# Shaping an antibody against Spherulin-3A

An arginine projects from a strand of Spherulin-3A, a protein of *Physarum polycephalum*, beside a surface rich in phenylalanines. It offers a binder a charged tip for salt bridges, a long stem to lie against and a backbone available for hydrogen bonds.

Target: MSVCKGVSGNPAKGEVFLYKHVNFQGDSWKVTGNVYDFRSVSGLNDVVSSVKVGPNTKAFIFKDDRFNGNFIRLEESSQVTDLTTRNLNDAISSIIVATFESA

Starting antibody Fv: VH: EVQLVESGGGLVKPGGSLRLSCAASGFDFRFYFMHWVRQTPEKRLEWVATIQPLINKTYFPDSVKGRFTISRDNAKNSLYLQMNSLRAEDTAVYYCARLVTGLRDDGSQDGDVWGQGTTVTVSS VL: DIVMTQTPLSLSVTPGQPASISCKSSQRLLDGFGDENLNWYLQKPGQSPQLLIYYASNRASGVPDRFSGSGSGTDFTLKISRVEAEDVGVYYCMQLVQYPFTFGGGTKVEIK

Here is the predicted structure of the unmutated complex.
């Protein structure tokens, strides 16, 4: 499964944690693969306000489904406490999750 | 230093094929949208192709759709443009480019990178 | 397709004088993130295009502060407060809000 509801702690490699409220609060989801349309996951579409990204992991979050349009790239081990400052809270519809090794 | 270097241009007859290459260095090639942009002899700039990172979804304008293919090899840090059924109007300088197409989580931009270009001439 | 119209087609400018270039789009360039997806490029003679301004108003790294971009919706402007000899070339606007991505026809800037 690429999405599971509920998280604790911090994400491992290949994991992205999505949170309903700012500052990593509220309902949460663990994402381990690409999600083409957040509407396909119960409760996920247009609700995410904060994000944590695992080590050796990048995430690409998109406002439109199926990885369309402009995006924000989140670097490994990053924590975004408040997507509202980017007008992205409650607006994300798809995500790419990728892992890498140091070159 | 961040760099893109194109190669593979040349003279080809209408209906022919060419494959362009672009070698990337100085950045993590795997995670960027990559583009081909051409400049006609009249100095018009035309976007030609885009390939999305990771899932490799591709995009083309109608003028080249079905004739051109874009691909990448992340192990070799290389971008390719396969051009088939070439026409006189495809004559141009072809640039490999990494374009500003998103934001990082800290609000900064990585900036553009363009190669020097490689010339394709389609003539009888 | 979004048509990008630049005016003027050419400028001849005395060094030290201001210059202004207009780019008008046939559709709005505002994306779903609230950004105006309009870039400005300069192509100096014999060189590849170089980014000057992204998202309508942000200067790219290393671009002098005499360059500024403004505008929203469908009307965008690039201004050079004092043109220098190194600013000679062709200026292009580009929209990246929707496929196909499209460029303006270019504005040639020369020193008089």

Numbering runs sequentially along each chain, making this arginine target Arg73. At the start, CDR-H3 pairs with its strand, CDR-H1 and CDR-H2 cover the hydrophobic patch around target Phe60, and CDR-L1 lies over target Asn70 and Phe71. All structures and outcomes here are computed predictions for the interface, not measurements.

## Heavy-chain p.Gln52Met and p.Ile55Val

Together, p.Gln52Met and p.Ile55Val in CDR-H2 are predicted to strengthen binding. The glutamine only grazes target Phe62, Phe67 and Ile96, whereas methionine settles against Phe62. Valine keeps the isoleucine's contact with target Phe67 and adds Ile96. A flexible nonpolar side chain beside a compact one plausibly fits this hydrophobic patch better. Both substitutions are carried forward.

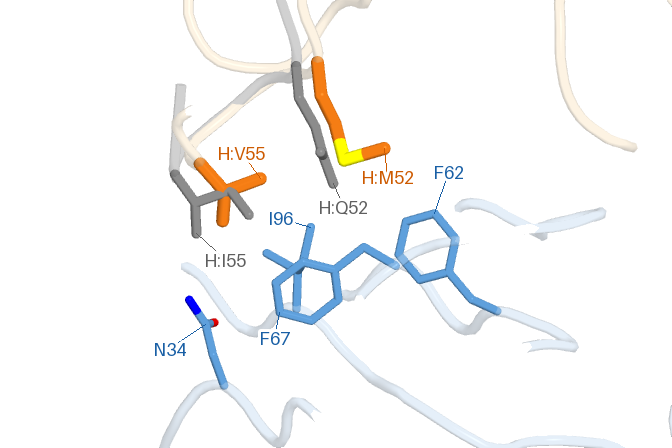
Heavy-chain p.Gln52Met and p.Ile55Val, with old side chains in gray, new ones in orange, and target Phe62, Phe67 and Ile96 in blue. Throughout, dashed lines are the polar contacts of just the one model drawn; a bond that most other predictions lack is treated as absent in the text.

## Heavy-chain p.Phe31Leu and p.Tyr59Thr

Combining p.Phe31Leu in CDR-H1 with p.Tyr59Thr in CDR-H2 leaves predicted binding about the same. Leucine retains the ring's contact with target Lys58 but loses Phe100, and threonine gives up a glancing approach to target Phe67 and Asn68. New hydrogen bonds from heavy-chain Arg30 and Lys57 to the target backbone may compensate. Neither substitution is kept.

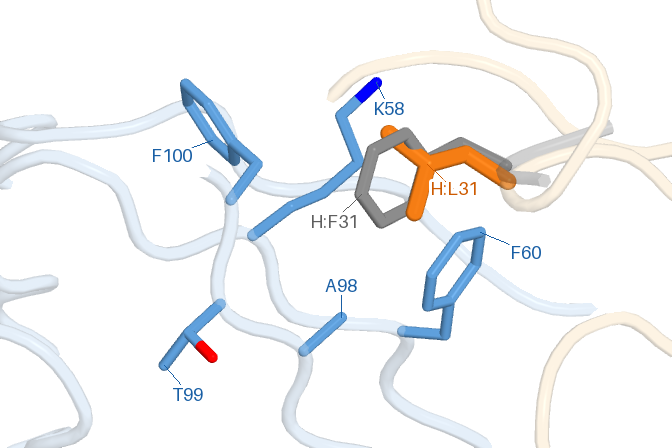
Heavy-chain p.Phe31Leu with target Lys58, Phe60 and Phe100.

## Heavy-chain p.Tyr32Ser and p.Val55Tyr

The candidate with p.Tyr32Ser in CDR-H1 and p.Val55Tyr in CDR-H2 comes out about level with the best design so far. Serine loses the packing against target Arg73. The new tyrosine keeps target Phe67 and trades Ile96 for packing and a hydrogen bond with target Tyr36. Gain and loss may cancel, and the pair is set aside.

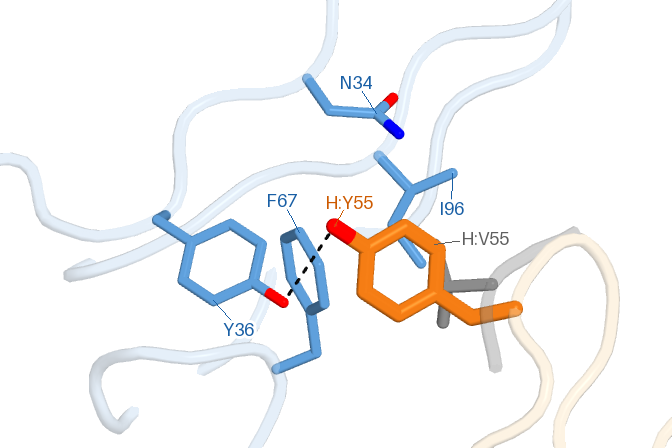
Heavy-chain p.Val55Tyr with target Tyr36, Phe67 and Ile96.

## Heavy-chain p.Leu103Arg and p.Asp105Thr

With p.Leu103Arg and p.Asp105Thr in CDR-H3, the candidate comes out ahead in the prediction. Leucine's packing against target Ile72 gives way to backbone pairing with target Phe71 and Arg73, although leucine makes those same bonds in the starting model. Threonine drops the aspartate's contacts with target Leu74 and Glu75, rests against Val80 and keeps the backbone hydrogen bond to Arg86.

Removing a negative charge near target Glu75 may help, even though heavy-chain Asp110 loses its salt bridge to target Arg73. Neither substitution can be credited alone, and both are kept.

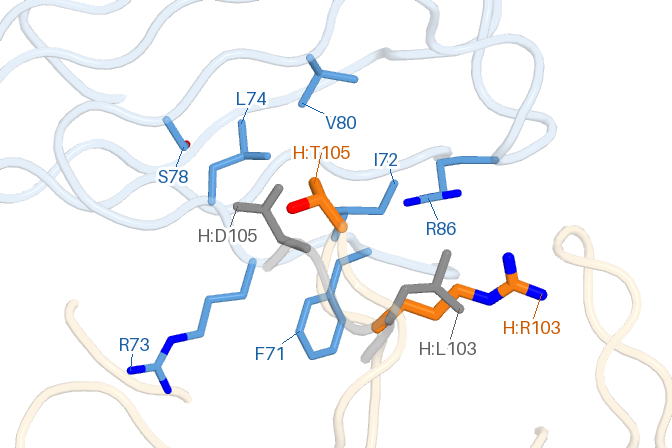
Heavy-chain p.Leu103Arg and p.Asp105Thr with target Phe71, Ile72, Arg73, Val80 and Arg86.

## Heavy-chain p.Lys57Asp and p.Tyr59Trp

In CDR-H2, p.Lys57Asp and p.Tyr59Trp are predicted to weaken binding. Both old side chains hydrogen-bond to target Asn68, and the lysine also reaches the backbone of target Arg66. Aspartate turns instead to target Tyr36, while tryptophan leans on target Phe67. These contacts apparently fail to repay the lost bonds and the packing lost at target Phe60 and Phe62. The pair is dropped.

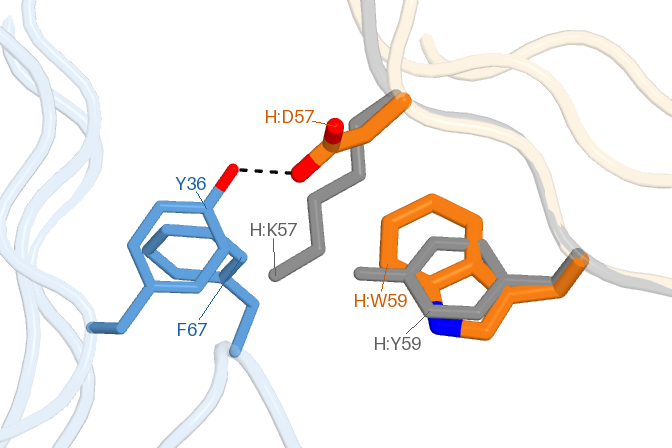
Heavy-chain p.Lys57Asp and p.Tyr59Trp with target Tyr36 and Phe67, the old binder overlaid on the new pose.

## Heavy-chain p.Thr101Tyr and p.Ser108Lys

The CDR-H3 substitutions p.Thr101Tyr and p.Ser108Lys are predicted to strengthen binding. Tyrosine, like threonine, lies against target Phe71, but its ring may offer a broader surface. Neither serine nor lysine holds a lasting target contact. Nearby, heavy-chain Thr105 gains hydrogen bonds to the backbone of target Arg73 and Glu75, suggesting a better-seated loop. Both substitutions join the best design so far.

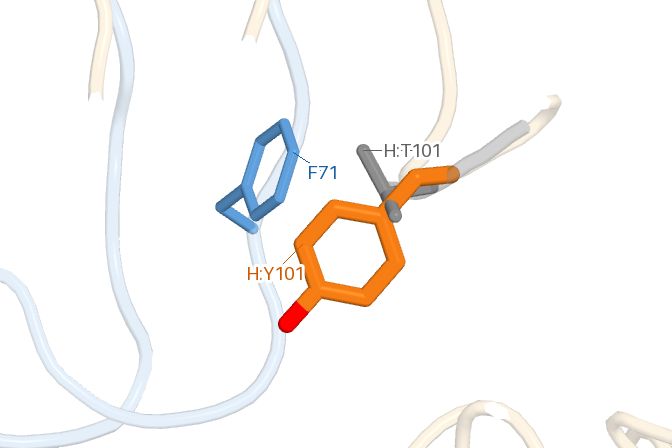
Heavy-chain p.Thr101Tyr with target Phe71.

## Heavy-chain p.Arg30Leu and p.Val55Leu

Pairing p.Arg30Leu in CDR-H1 with p.Val55Leu in CDR-H2 puts the candidate behind in the prediction. The first removes a faint contact with target Thr99 and Phe100, and the second preserves packing against target Phe67 and Ile96. Heavy-chain Asp28 even gains salt bridges to target Lys58 and Arg73, so the contacts do not explain the result. Neither is kept.

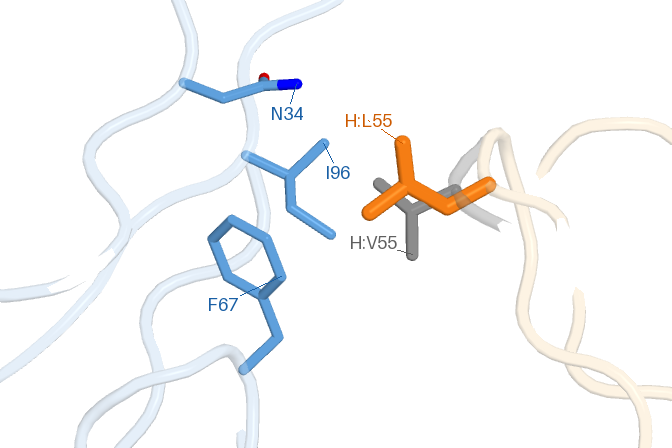
Heavy-chain p.Val55Leu with target Asn34, Phe67 and Ile96.

## Heavy-chain p.Arg104Tyr

On its own, p.Arg104Tyr in CDR-H3 makes little difference to predicted binding. Both side chains lie against target Arg73. Tyrosine removes the positive charge beside that residue but also forfeits a salt bridge to target Glu75, which probably offsets the relief. The arginine stays.

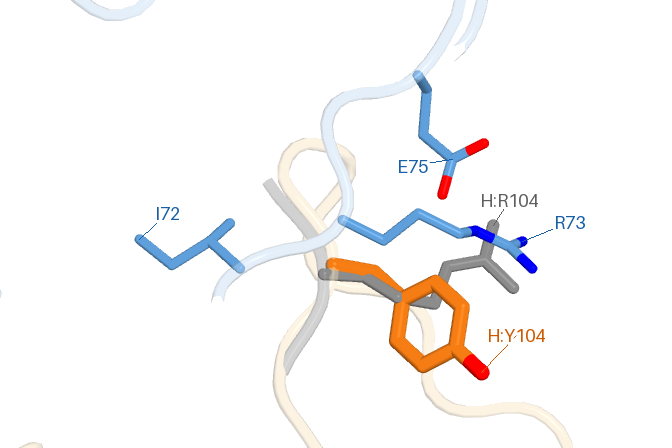
Heavy-chain p.Arg104Tyr with target Ile72, Arg73 and Glu75.

## Heavy-chain p.Val100Leu and light-chain p.Val97Leu

This candidate, with p.Val100Leu in CDR-H3 and p.Val97Leu in CDR-L3, comes out slightly behind in the prediction. Neither position steadily touches the target before or after. The effect may be indirect, since heavy-chain Arg103 loses its backbone pairing with target Phe71. Both valines remain.

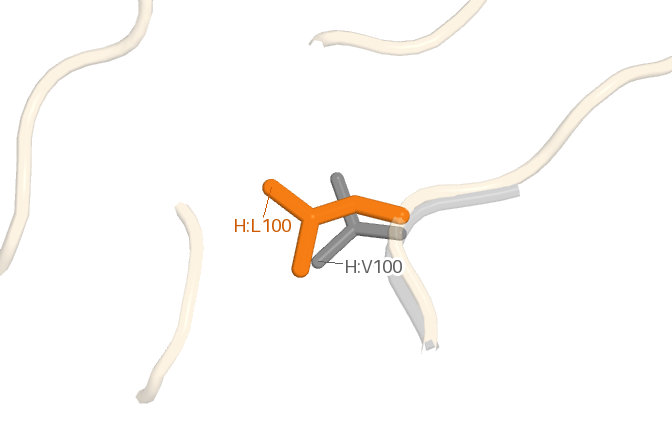
Heavy-chain p.Val100Leu, with no target residue near enough to draw.

## Heavy-chain p.Leu99Phe

Predicted binding is essentially unchanged by p.Leu99Phe in CDR-H3. Neither side chain engages the target consistently, and contacts elsewhere are both gained and lost. The larger ring seems tolerated but is not adopted.

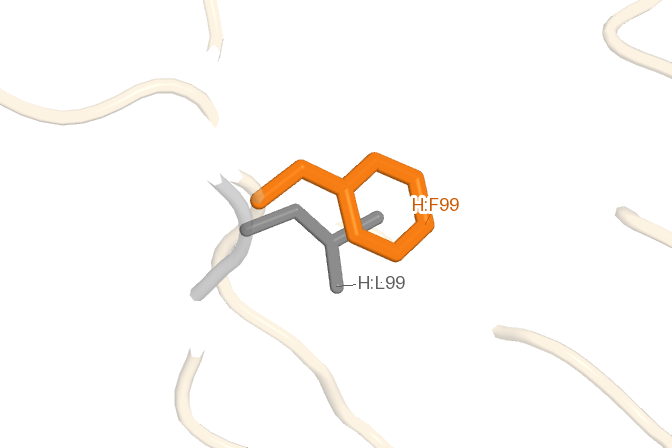
Heavy-chain p.Leu99Phe, with no target residue within drawing range.

## Heavy-chain p.Leu54Phe and p.Arg103Gln

Introducing p.Leu54Phe in CDR-H2 and p.Arg103Gln in CDR-H3 gives a near tie in the prediction. Phenylalanine covers target Phe60, Ile96 and Ala98, just as leucine does. Glutamine preserves the arginine's backbone pairing, touches target Ile72 and hydrogen-bonds to target Arg86. However, heavy-chain Phe31 and Thr105 lose backbone bonds to target Arg73, perhaps cancelling the gain. The pair is not retained.

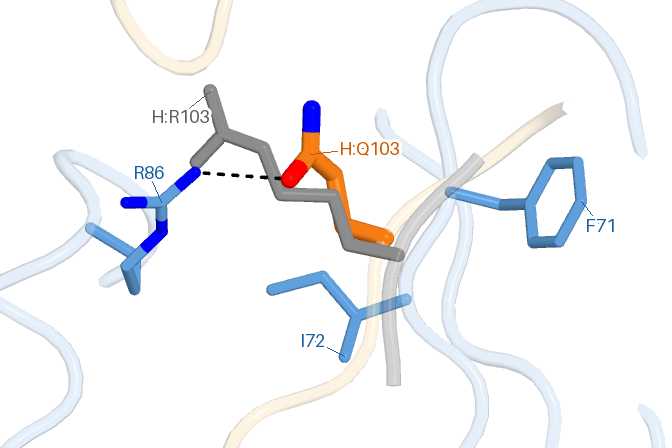
Heavy-chain p.Arg103Gln with target Phe71, Ile72 and Arg86.

## Heavy-chain p.Met52Gln and p.Val55Ile

Restoring the starting CDR-H2 through p.Met52Gln and p.Val55Ile is predicted to weaken binding. Glutamine merely brushes target Phe62 and Phe67, where methionine packs, while isoleucine keeps valine's contacts with target Phe67 and Ile96. This points toward methionine as the useful partner, without isolating it. The reversal is discarded.

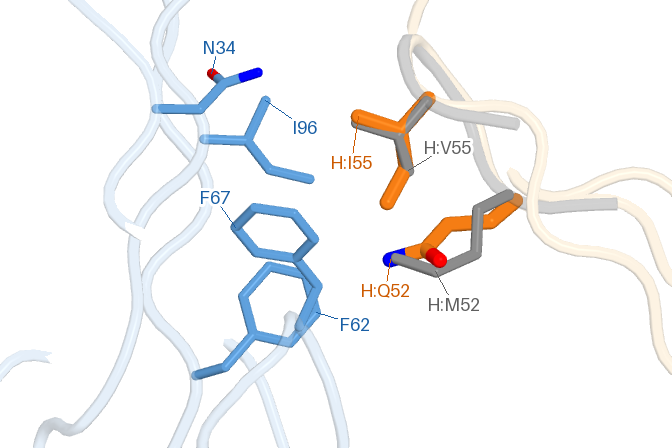
Heavy-chain p.Met52Gln and p.Val55Ile with target Phe62, Phe67 and Ile96.

## Heavy-chain p.Met52Val and p.Arg103Ser

With p.Met52Val in CDR-H2 and p.Arg103Ser in CDR-H3, predicted binding weakens slightly. Valine is nonpolar but seems too short to reach target Phe62 and Phe67, and it only skims Ile96. Serine keeps backbone pairing with target Arg73, loses it with Phe71 and gains a hydrogen bond to Arg86. Either substitution could bear the cost, and neither is kept.

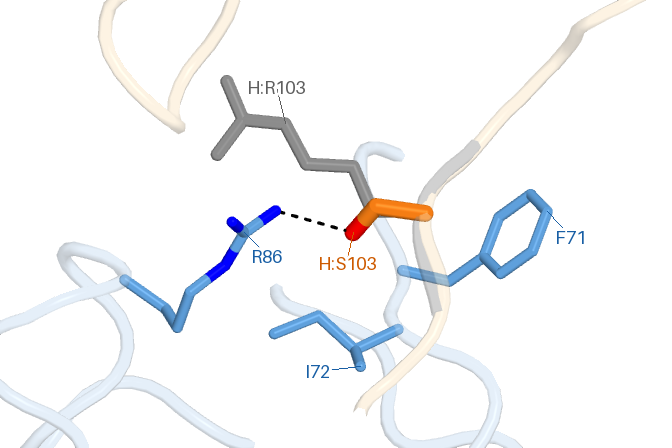
Heavy-chain p.Arg103Ser with target Phe71, Ile72 and Arg86.

## Heavy-chain p.Tyr101Val and light-chain p.Gly32Ser

The candidate carrying p.Tyr101Val in CDR-H3 and p.Gly32Ser in CDR-L1 falls behind in the prediction. Valine still meets target Phe71, but light-chain Phe33 no longer does. Serine lacks the glycine's backbone hydrogen bonds to target Lys63 and Asn87. Glycine may permit a loop shape that serine resists, and the missing tyrosine ring may also matter. Both substitutions are dropped.

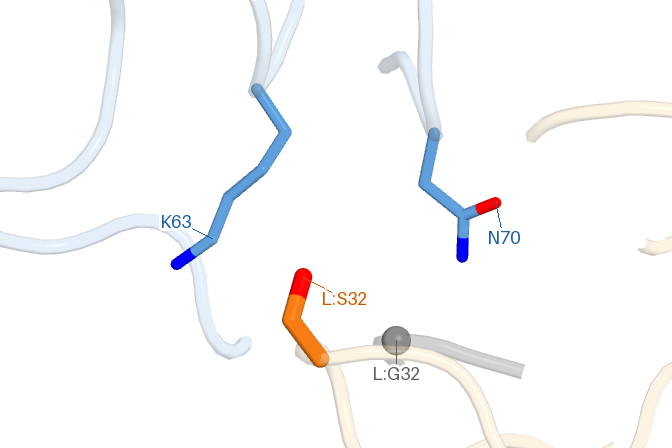
Light-chain p.Gly32Ser with target Lys63 and Asn70.

## Heavy-chain p.Met52Gln and p.Gly102Leu

When p.Met52Gln in CDR-H2 accompanies p.Gly102Leu in CDR-H3, predicted binding holds about steady. Glutamine exchanges methionine's packing for a hydrogen bond to the backbone of target Phe67. Leucine reaches target Phe60 and Arg73, whereas glycine only grazes Phe71. These additions may make up for the missing methionine, but the best design so far stands.

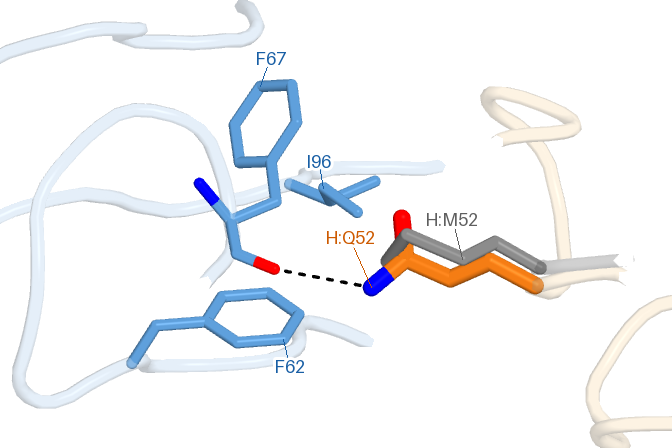
Heavy-chain p.Met52Gln with target Phe62, Phe67 and Ile96.

## Heavy-chain p.Thr105Gln

The single substitution p.Thr105Gln in CDR-H3 is predicted to strengthen binding slightly. Glutamine keeps threonine's hydrogen bonds with target Arg73, Glu75 and Arg86 and its packing against Leu74 and Val80. It also lies against target Glu75 and Ser78, so its greater reach probably helps. Heavy-chain Asp110 regains its salt bridge to target Arg73, and the substitution is kept.

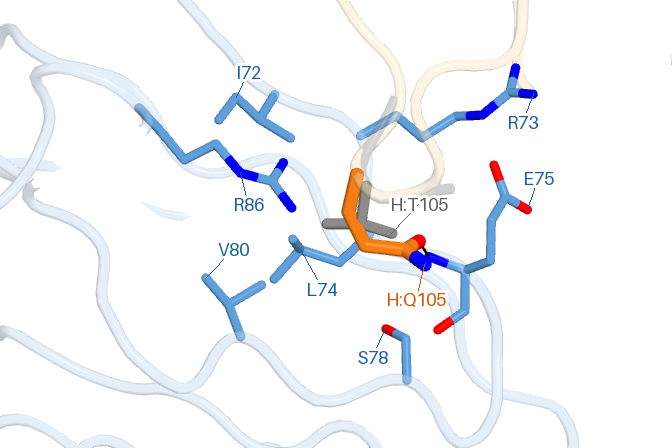
Heavy-chain p.Thr105Gln with target Arg73, Leu74, Glu75, Ser78, Val80 and Arg86.

## The resulting design

The best design overall: VH: EVQLVESGGGLVKPGGSLRLSCAASGFDFRFYFMHWVRQTPEKRLEWVATIMPLVNKTYFPDSVKGRFTISRDNAKNSLYLQMNSLRAEDTAVYYCARLVYGRRQDGKQDGDVWGQGTTVTVSS VL: DIVMTQTPLSLSVTPGQPASISCKSSQRLLDGFGDENLNWYLQKPGQSPQLLIYYASNRASGVPDRFSGSGSGTDFTLKISRVEAEDVGVYYCMQLVQYPFTFGGGTKVEIK

Relative to the start, it carries heavy-chain p.Gln52Met, p.Ile55Val, p.Thr101Tyr, p.Leu103Arg, p.Asp105Gln and p.Ser108Lys. It comes out far ahead in the prediction, with a confidently modelled interface.

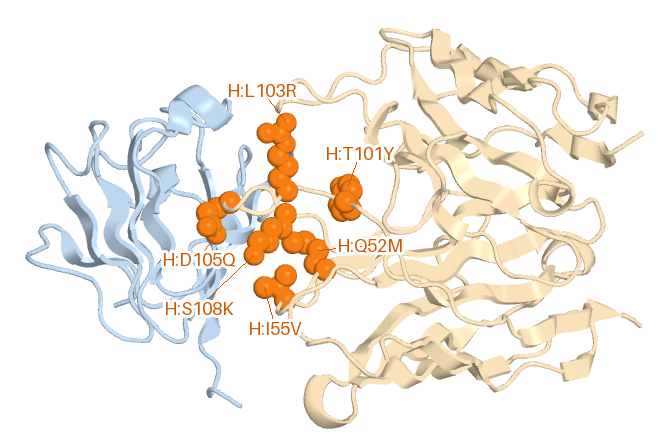
The whole final complex, with the target in pale blue, the binder in pale orange and side chains that differ from the start as orange spheres.

## What Spherulin-3A wants from a binder

The predictions favor nonpolar cover for target Phe60, Phe62, Phe67 and Ile96, supplied by heavy-chain Phe31, Pro53 and Leu54 along with the long Met52 and compact Val55. Around target Phe71 they favor rings, namely heavy-chain Phe33 and Tyr101 and light-chain Phe33.

Along the strand bearing target Arg73, they favor backbone pairing from heavy-chain positions 103 and 105, with an acidic partner at heavy-chain 110. Position 103 pairs with several different side chains. Position 105 does best with a long, neutral, polar one, and its glutamine is the only gain traced to a single substitution.

The predictions disfavor combinations that remove the hydrogen bonds of heavy-chain Lys57 and Tyr59, replace heavy-chain Tyr101 together with light-chain Gly32, or surrender the packing of heavy-chain Met52 without compensation. Paired leucines at heavy-chain 30 and 55 also fare worse, and extra hydrophobic bulk at heavy-chain 99 and 100 or light-chain 97, which lack steady target contacts, brings no predicted benefit.